The starting design is a 126-residue nanobody set against the ATP-dependent Clp protease adapter protein ClpS from a Chloroflexota bacterium. All the structures and binding effects described here are predicted by computation, and none has been measured.

Target sequence: MVESDVRLEVNREEETSVETERELELVVGPATGDRGRVLLHNDDVTTMDFVVFVLRSVFELSGERAEDVMLAAHLRGIAYVATYPLEEAKYRVGQAHALARAEGFPLTLTIEPED

Starting nanobody: QVQLVESGGGLVQPGGSLRLSCAASGSISNVYISGWYRQAPGKQRELVAHITRRGSTDYADSVKGRFTISRDNAKNTVYLQMNSLKPEDTAVYYCNEHRRRDGDDTILFSSLEESWGQGTQVTVSS

A model of the two together, with the target as the first chain:
């Protein structure tokens, strides 16, 4: 009964795999490494303050860096946020999307493989 | 309505330098991004450089290492220092700003107001 650690790890990986499939539509480009580059996409509904809040709270950017990233997405439609190990990137993007959807915002981040 | 006035254009030989200025009216606290674009005859307007209110800069590949954008907040003026000029830099140069509207309105991610100057001619010719 104490030896159920293996079962627990398998169950977590299965749960993670299922949730990862729902988020794979947000990954662009071929997956070629174990790290992911998180990208922020512009939209015309989400407020600037909310974008900066997510970048600071979920992606741990400084306030100055968060504003610069937000403005880059405004100018170009898309901007680089940060790079993480791939599973961490998926987790953080999922958190950001959950916060956004709770506020009714269509804010979208994607992950591309690091070269 | 915000007024943007470019100056500093002119005729210069290849390898020369010019400094463009863009003086802006209105409150500098509302400006998020200042930039320079250019348009050569028969071509579309293209980005040259941007600077954010925090000082982060970005440049077109064709001008990196030769052009420098800077901002003087006290004078509400943005500069483009253009060095090692080439004939292909010949164009009308326009400054622009992305600004929040005056007041307390919530600002949407995509809704900064864009303002443009009238342009200043740069001609690089031997």
């Amino acid at each position: 009964m104490v030896e159920s650690d293996v079962r627990l790890e398998v169950n977590r990986e299965e749960e993670t795999s299922v949730e990862t499939e729902r988020e794979l539509e947000l990954v662009v480009g071929p997956a070629t490494g174990d790290r992911g580059r998180v990208l922020l996409h512009n939209d015309d509904v989400t407020t600037m303050d909310f974008v900066v809040f997510v970048l600071r709270s979920v992606f741990e950017l400084s306030g100055e860096r968060a504003e610069d990233v937000m403005l880059a997405a405004h100018l170009r439609g898309i901007a680089y946020v940060a790079t993480y190990p791939l599973e961490e990137a998926k987790y953080r993007v999922g958190q950001a999307h959950a916060l956004a959807r709770a506020e009714g915002f269509p804010l979208t981040l994607t992950i591309e493989p690091e070269d | 309505q915000v007024q943007l006035v470019e100056s500093g254009g002119g005729l210069v030989q290849p390898g020369g330098s010019l400094r463009l200025s863009c003086a802006a009216s209105g409150s500098i606290s509302n400006v998020y991004i200042s930039g320079w674009y250019r348009q050569a005859p028969g071509k579309q307007r293209e980005l040259v450089a941007h600077i954010t209110r925090r000082g982060s800069t970005d440049y077109a590949d064709s001008v990196k290492g030769r052009f420098t954008i800077s901002r003087d907040n006290a004078k509400n003026t943005v500069y483009l220092q253009m060095n090692s000029l080439k004939p292909e830099d010949t164009a009308v140069y326009y400054c622009n700003e992305h600004r929040r509207r005056d007041g307390d309105d919530t600002i949407l991610f995509s809704s900064l107001e864009e303002s443009w100057g009238q342009g200043t001619q740069v001609t690089v010719s031997s």

Residues are numbered sequentially along each chain, not by an antibody scheme. The binder's CDR1 and CDR2 loops lie along a target helix, meeting Glu64, Glu67, Asp68, Leu71, Leu75 and Arg76. CDR3 follows the target loop from Asn42 to Thr47 and places its own Phe109 in an adjacent pocket. Each candidate is made from the template, the best design so far, and compared with it.

## Candidate 1

The first substitution is binder Phe109 to Tyr. The original ring sits among target Leu40, His41, Asn42, Val51, Met70 and Ala73, while its backbone hydrogen-bonds to target Thr46 and His74. The modelled interaction gets weaker, and Phe stays. No reliable pose emerges, but the added hydroxyl may be costly to bury in this largely nonpolar pocket.

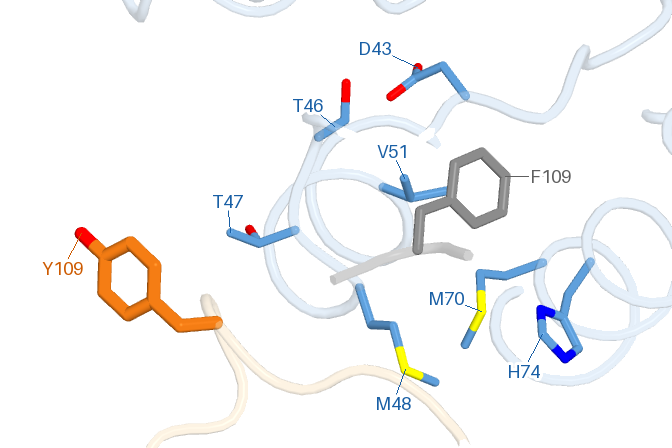
Binder Phe109 (gray) to Tyr (orange), overlaid on the template's pose, with target residues including Met48, Val51 and Met70 in blue. Only one of the repeated predictions is pictured each time, with dashes for its possible hydrogen bonds; the text goes by what most predictions agree on, which may be fewer bonds.

## Candidate 2

Binder Phe109 to Glu exchanges the same pocket-filling ring for an acid. The result is a weaker modelled interaction, so the template stands. The binder's placement is uncertain; a carboxylate probably loses nonpolar packing and resists leaving water.

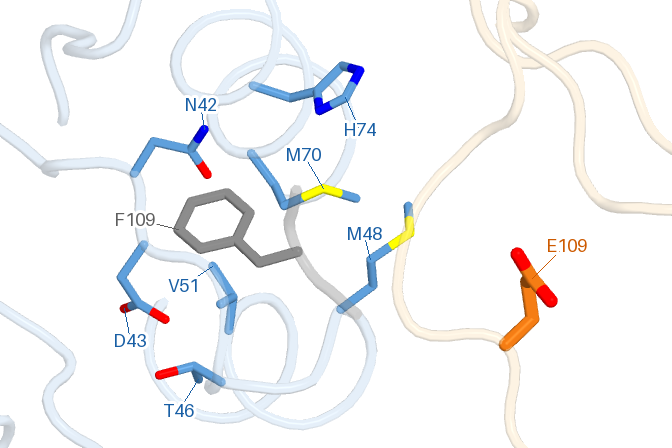
Binder Phe109 to Glu, overlaid on the template's pose near target Asn42, Val51 and Met70.

## Candidate 3

In CDR2, binder Arg53 to Ser replaces a side chain that forms a salt bridge with target Glu67. The modelled interaction weakens, and Arg remains. New contacts cannot be assigned reliably, but a short, neutral serine cannot reproduce the charge pair, which may explain the decline.

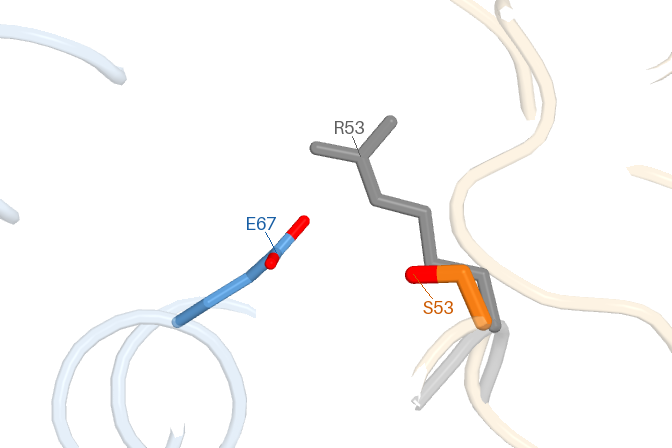
Binder Arg53 to Ser beside target Glu67.

## Candidate 4

Binder Phe109 to Arg puts a long, basic side chain where the ring meets target Val51 and Met70. This candidate gives a weaker modelled interaction and is set aside. It has no dependable pose. Taken with the glutamate result, it suggests that the pocket disfavors charge of either sign.

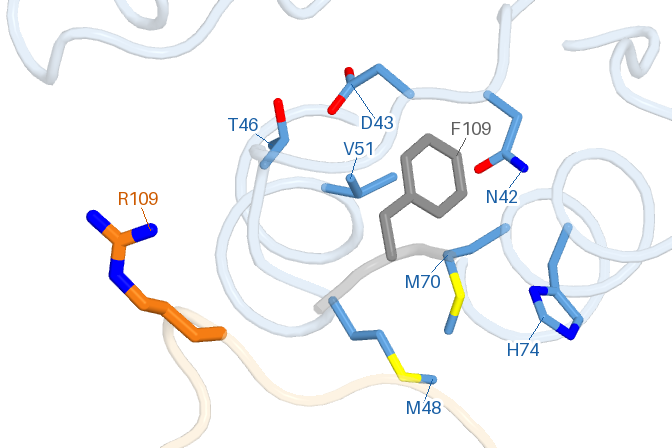
Binder Phe109 to Arg, overlaid on the template's pose near target Asp43, Val51 and Met70.

## Candidate 5

Binder His98 to Trp enlarges a CDR3 residue that hydrogen-bonds to target His74 and rests against Leu75. The modelled interaction gets weaker, leaving His in place. The geometry is unresolved, though the bulkier indole may be unable to fit while preserving the hydrogen bond.

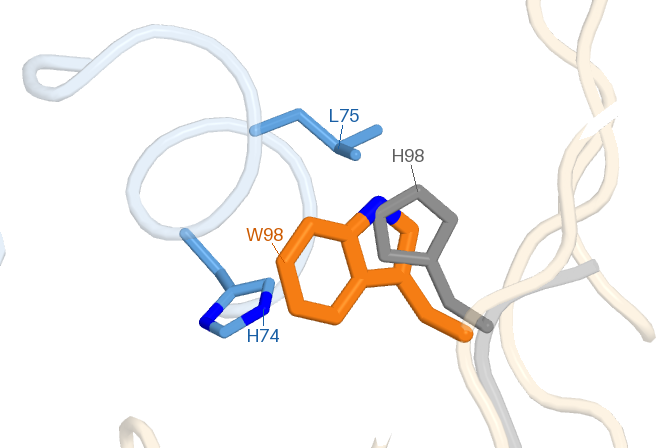
Binder His98 to Trp beside target His74 and Leu75.

## Candidate 6

Binder His50 to Trp enlarges a CDR2 residue that leans on target Leu75. The modelled interaction is essentially unchanged, and the template keeps His. Trp reaches target Ala72 as well as Leu75. Binder Leu47 gains contact with target Leu75, and binder Phe109 with target His74, but binder Ile33 loses its hold on that leucine. Packing appears to be redistributed with little net benefit.

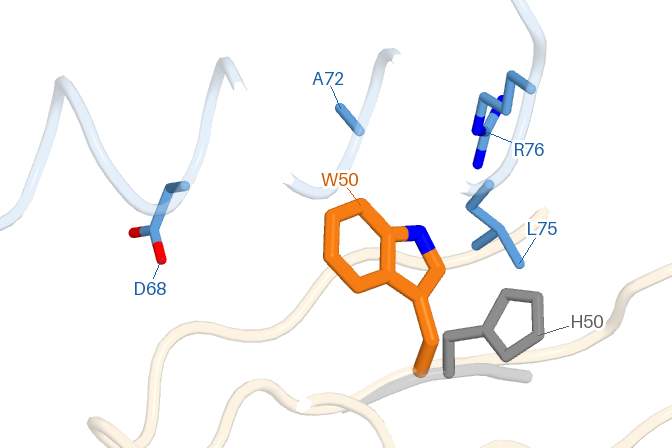
Binder His50 to Trp among target Asp68, Ala72, Leu75 and Arg76.

## Candidate 7

Two binder substitutions come together, Ser56 to Ile and Asp58 to Pro. The serine hydrogen-bonds to target Asp68, and the aspartate forms a salt bridge with target Arg76. Together they weaken the modelled interaction, and neither is kept. No trustworthy pose results. Losing either polar contact could matter, as could proline's backbone constraint, and the effects cannot be separated.

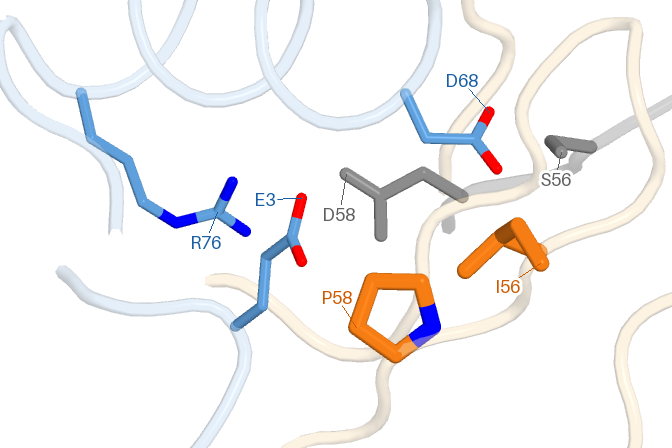
Binder Ser56 to Ile and Asp58 to Pro, with target Glu3, Asp68 and Arg76.

## Candidate 8

Binder Phe109 to Trp offers a larger ring to the pocket lined by target Leu40, Val51 and Met70. The modelled interaction holds about steady, so Phe is retained. Trp preserves the original contacts, adds target Asp43, Thr46, Met48 and Leu107, and hydrogen-bonds to the backbone of target Met70. The pocket seems to have room, suggesting that tyrosine's difficulty lies in its hydroxyl more than its bulk.

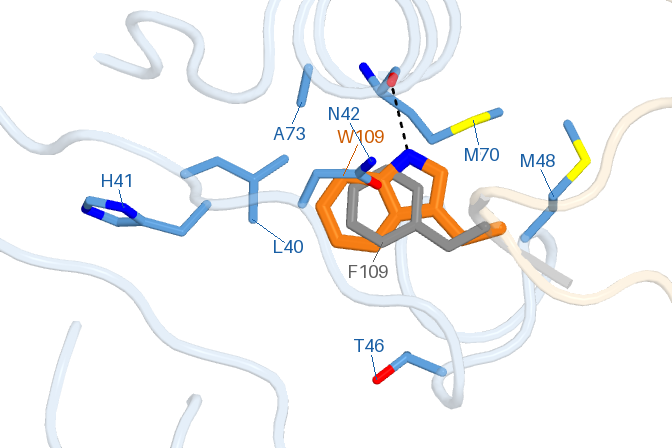
Binder Phe109 to Trp among target residues including Leu40, Met48, Met70 and Ala73.

## Candidate 9

This candidate combines binder Tyr32 to Leu with Ser110 to Gly. The tyrosine touches target Leu71, while the serine contacts target Asp44 and hydrogen-bonds to the backbone of Asp43. The modelled interaction gets stronger, and both substitutions enter the template.

Binder Leu32 spans target Met48 and Leu71, and binder Gly110 bonds backbone to backbone with target Asp43. Elsewhere, binder Leu47 and His50 gain contacts on the target helix, while binder Thr106 leaves target Thr47. Better nonpolar packing or a more flexible CDR3 could be responsible, but neither substitution can be credited alone.

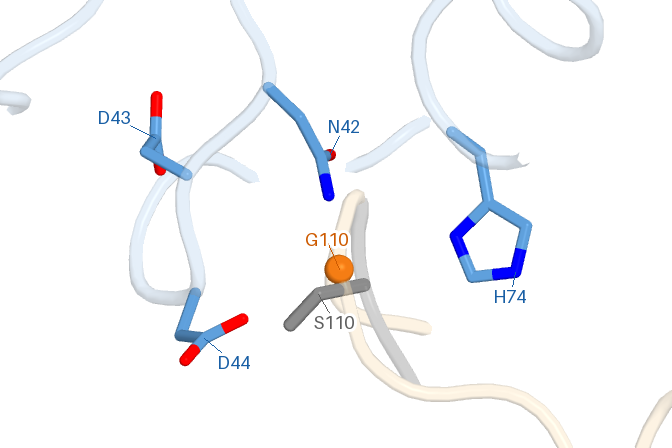
Binder Ser110 to Gly, with target Asn42, Asp43, Asp44 and His74.

## Candidate 10

Binder Arg53 to Gln replaces the salt-bridge partner of target Glu67 with a neutral amide. A weaker modelled interaction follows, and Arg stays. The pose is uncertain, but with both Ser and Gln falling short, the position probably benefits from arginine's charge and reach.

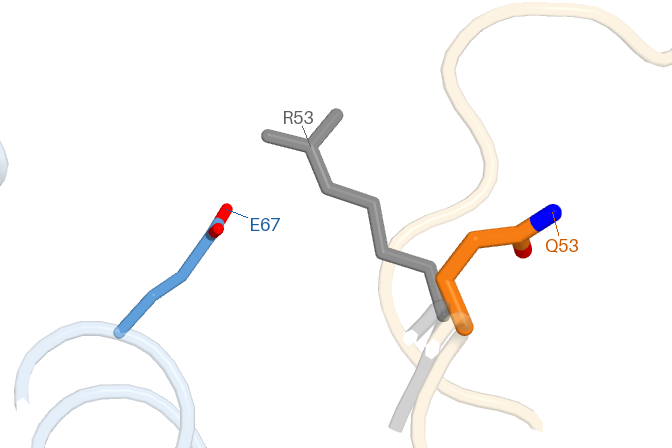
Binder Arg53 to Gln beside target Glu67.

## Candidate 11

Binder Leu108 to Gly removes a side chain that only grazes the target from Asp44 to Met48. The modelled interaction strengthens, and Gly is carried forward. Glycine itself makes little contact, but neighboring binder Phe109 now also meets target Asp43, Thr46 and Met48. The helix contacts recently gained by binder Leu47 and His50 disappear. Glycine may let CDR3 settle so that the ring sits better in its pocket.

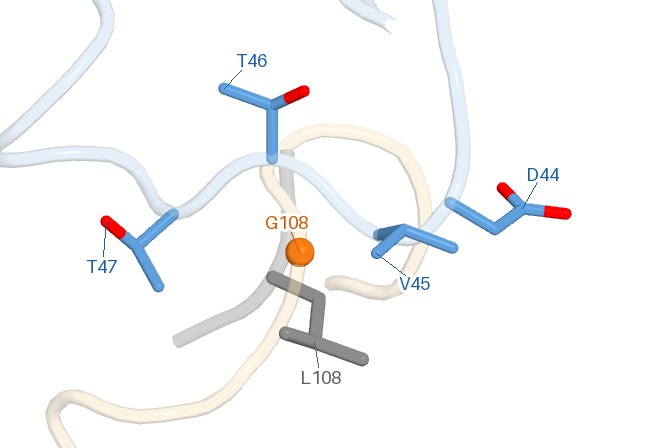
Binder Leu108 to Gly along target Asp44, Val45, Thr46 and Thr47.

## Candidate 12

Binder Arg54 to Asn shortens a residue that, in the current template, lies against target Glu64 and forms salt bridges with it and Glu67. The modelled interaction becomes much stronger, making this the new template.

Asn contacts target Glu64 and Asp68 and hydrogen-bonds to Glu67 and Asp68. Binder Thr52 also gains contact with target Asp68, while binder Ser56 loses its hydrogen bond there. A compact amide probably fits this stretch of helix better than a long, mobile arginine, even at the cost of charge pairing.

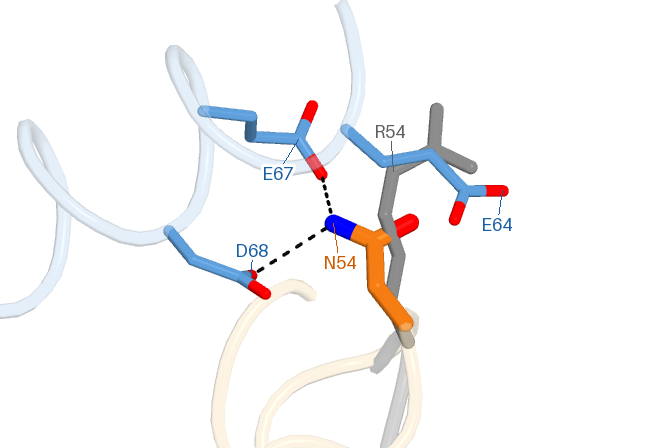
Binder Arg54 to Asn facing target Glu64, Glu67 and Asp68.

## Candidate 13

Binder Asp105 to Ser removes a negative charge lying near target Asp49. There is no appreciable change in the modelled interaction, and Asp remains. Serine only brushes target Thr47, and binder Leu112 loses contact with target Met48. Any repulsion between the two acids may be small, perhaps because water screens it.

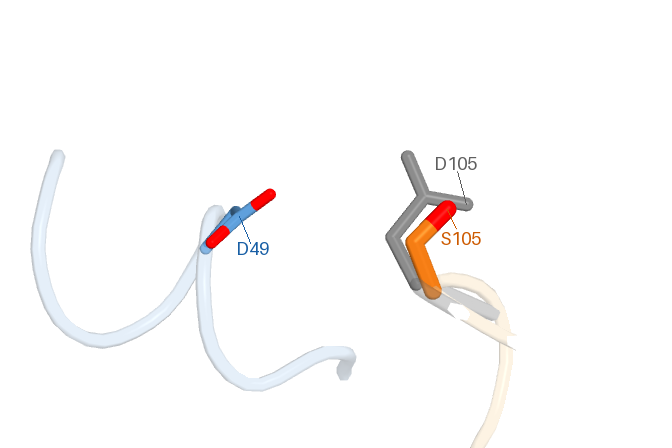
Binder Asp105 to Ser near target Asp49.

## Candidate 14

Binder Asp105 to Ile replaces the same acid near target Asp49 with a branched hydrocarbon. The modelled interaction stays about level, so the template is unchanged. Ile skims target Thr47 and Asp49, and binder Ser56 gains contact with target Asp68. Position 105 seems too peripheral for these changes to matter much.

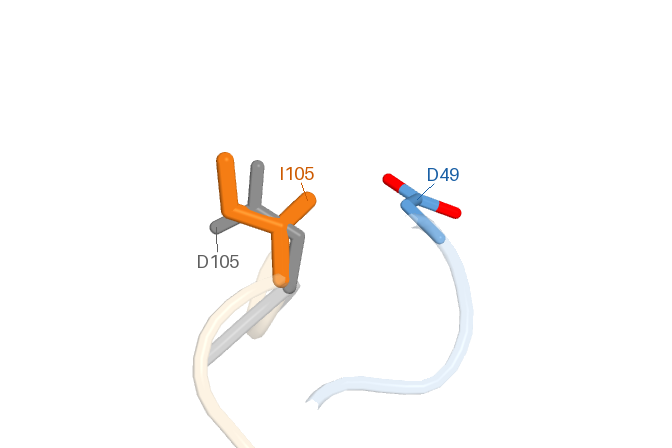
Binder Asp105 to Ile near target Asp49.

## Candidate 15

Binder Leu32 to Phe puts an aromatic ring where leucine touches target Met48 and Leu71. The modelled interaction gets stronger, and Phe joins the template. It keeps both contacts and reaches target Glu67, although binder Arg100 loses its packing against target Met48 and its salt bridge to Asp49. The broader ring plausibly covers this nonpolar patch more fully.

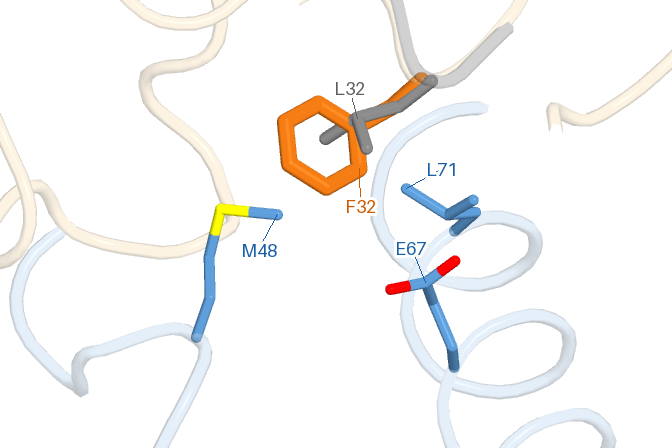
Binder Leu32 to Phe against target Met48, Glu67 and Leu71.

## Candidate 16

Binder Gly108 to Asn adds a side chain where glycine lightly skirts the target from Asp43 to Thr47. The modelled interaction is much weaker, and Gly stays. Asn lies against target Asp44, Val45 and Thr46 and hydrogen-bonds to the Asp44 backbone, while binder Phe109 gains target His41. These added contacts do not explain the decline. Since Gly outperforms both Leu and Asn, the loop may favor a shape that is easiest to adopt without a side chain.

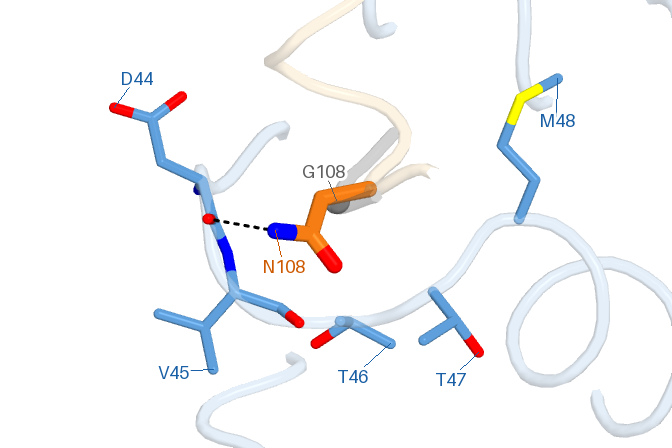
Binder Gly108 to Asn along target Asp44 through Met48.

## The resulting design

The best design overall is candidate 15, whose modelled interaction is much stronger than that of the starting nanobody. Its net substitutions are Tyr32 to Phe, Arg54 to Asn, Leu108 to Gly and Ser110 to Gly.

Final sequence: QVQLVESGGGLVQPGGSLRLSCAASGSISNVFISGWYRQAPGKQRELVAHITRNGSTDYADSVKGRFTISRDNAKNTVYLQMNSLKPEDTAVYYCNEHRRRDGDDTIGFGSLEESWGQGTQVTVSS

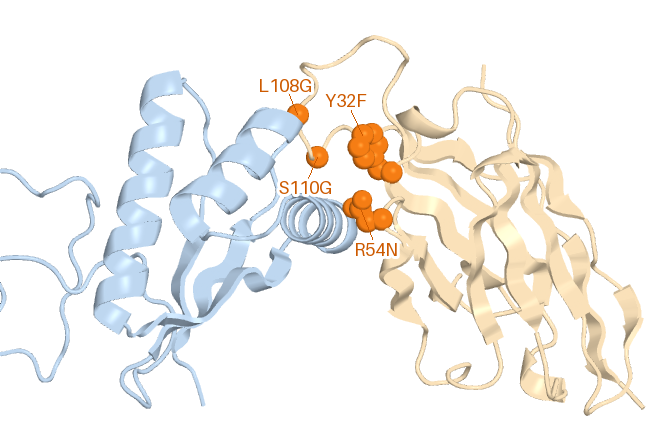
The final complex, with the target pale blue, the binder pale orange and the side chains that differ from the start as orange spheres.

## What the target favors

The predictions favor a largely nonpolar aromatic ring at binder position 109, in the pocket around target Leu40, Val51 and Met70. Phe and Trp serve about equally, whereas Tyr, Glu and Arg are best avoided. Beside the ring they favor Gly108 over Leu or Asn. Binder Gly110 bonds to the target loop through its backbone, though its separate benefit is untested.

Along the target helix, the predictions favor binder Phe32 over the patch formed by target Met48 and Leu71, a positive binder Arg53 opposite target Glu67, and a compact binder Asn54 hydrogen-bonding to target Glu67 and Asp68. They also support keeping binder His98 against target His74 rather than enlarging it to Trp, and avoiding the paired change of binder Ser56 and Asp58 to Ile and Pro. Extra bulk at binder position 50 or removal of the charge at 105 offers little. Throughout, predicted strength appears to depend more on how well each residue suits its site than on simply adding contacts.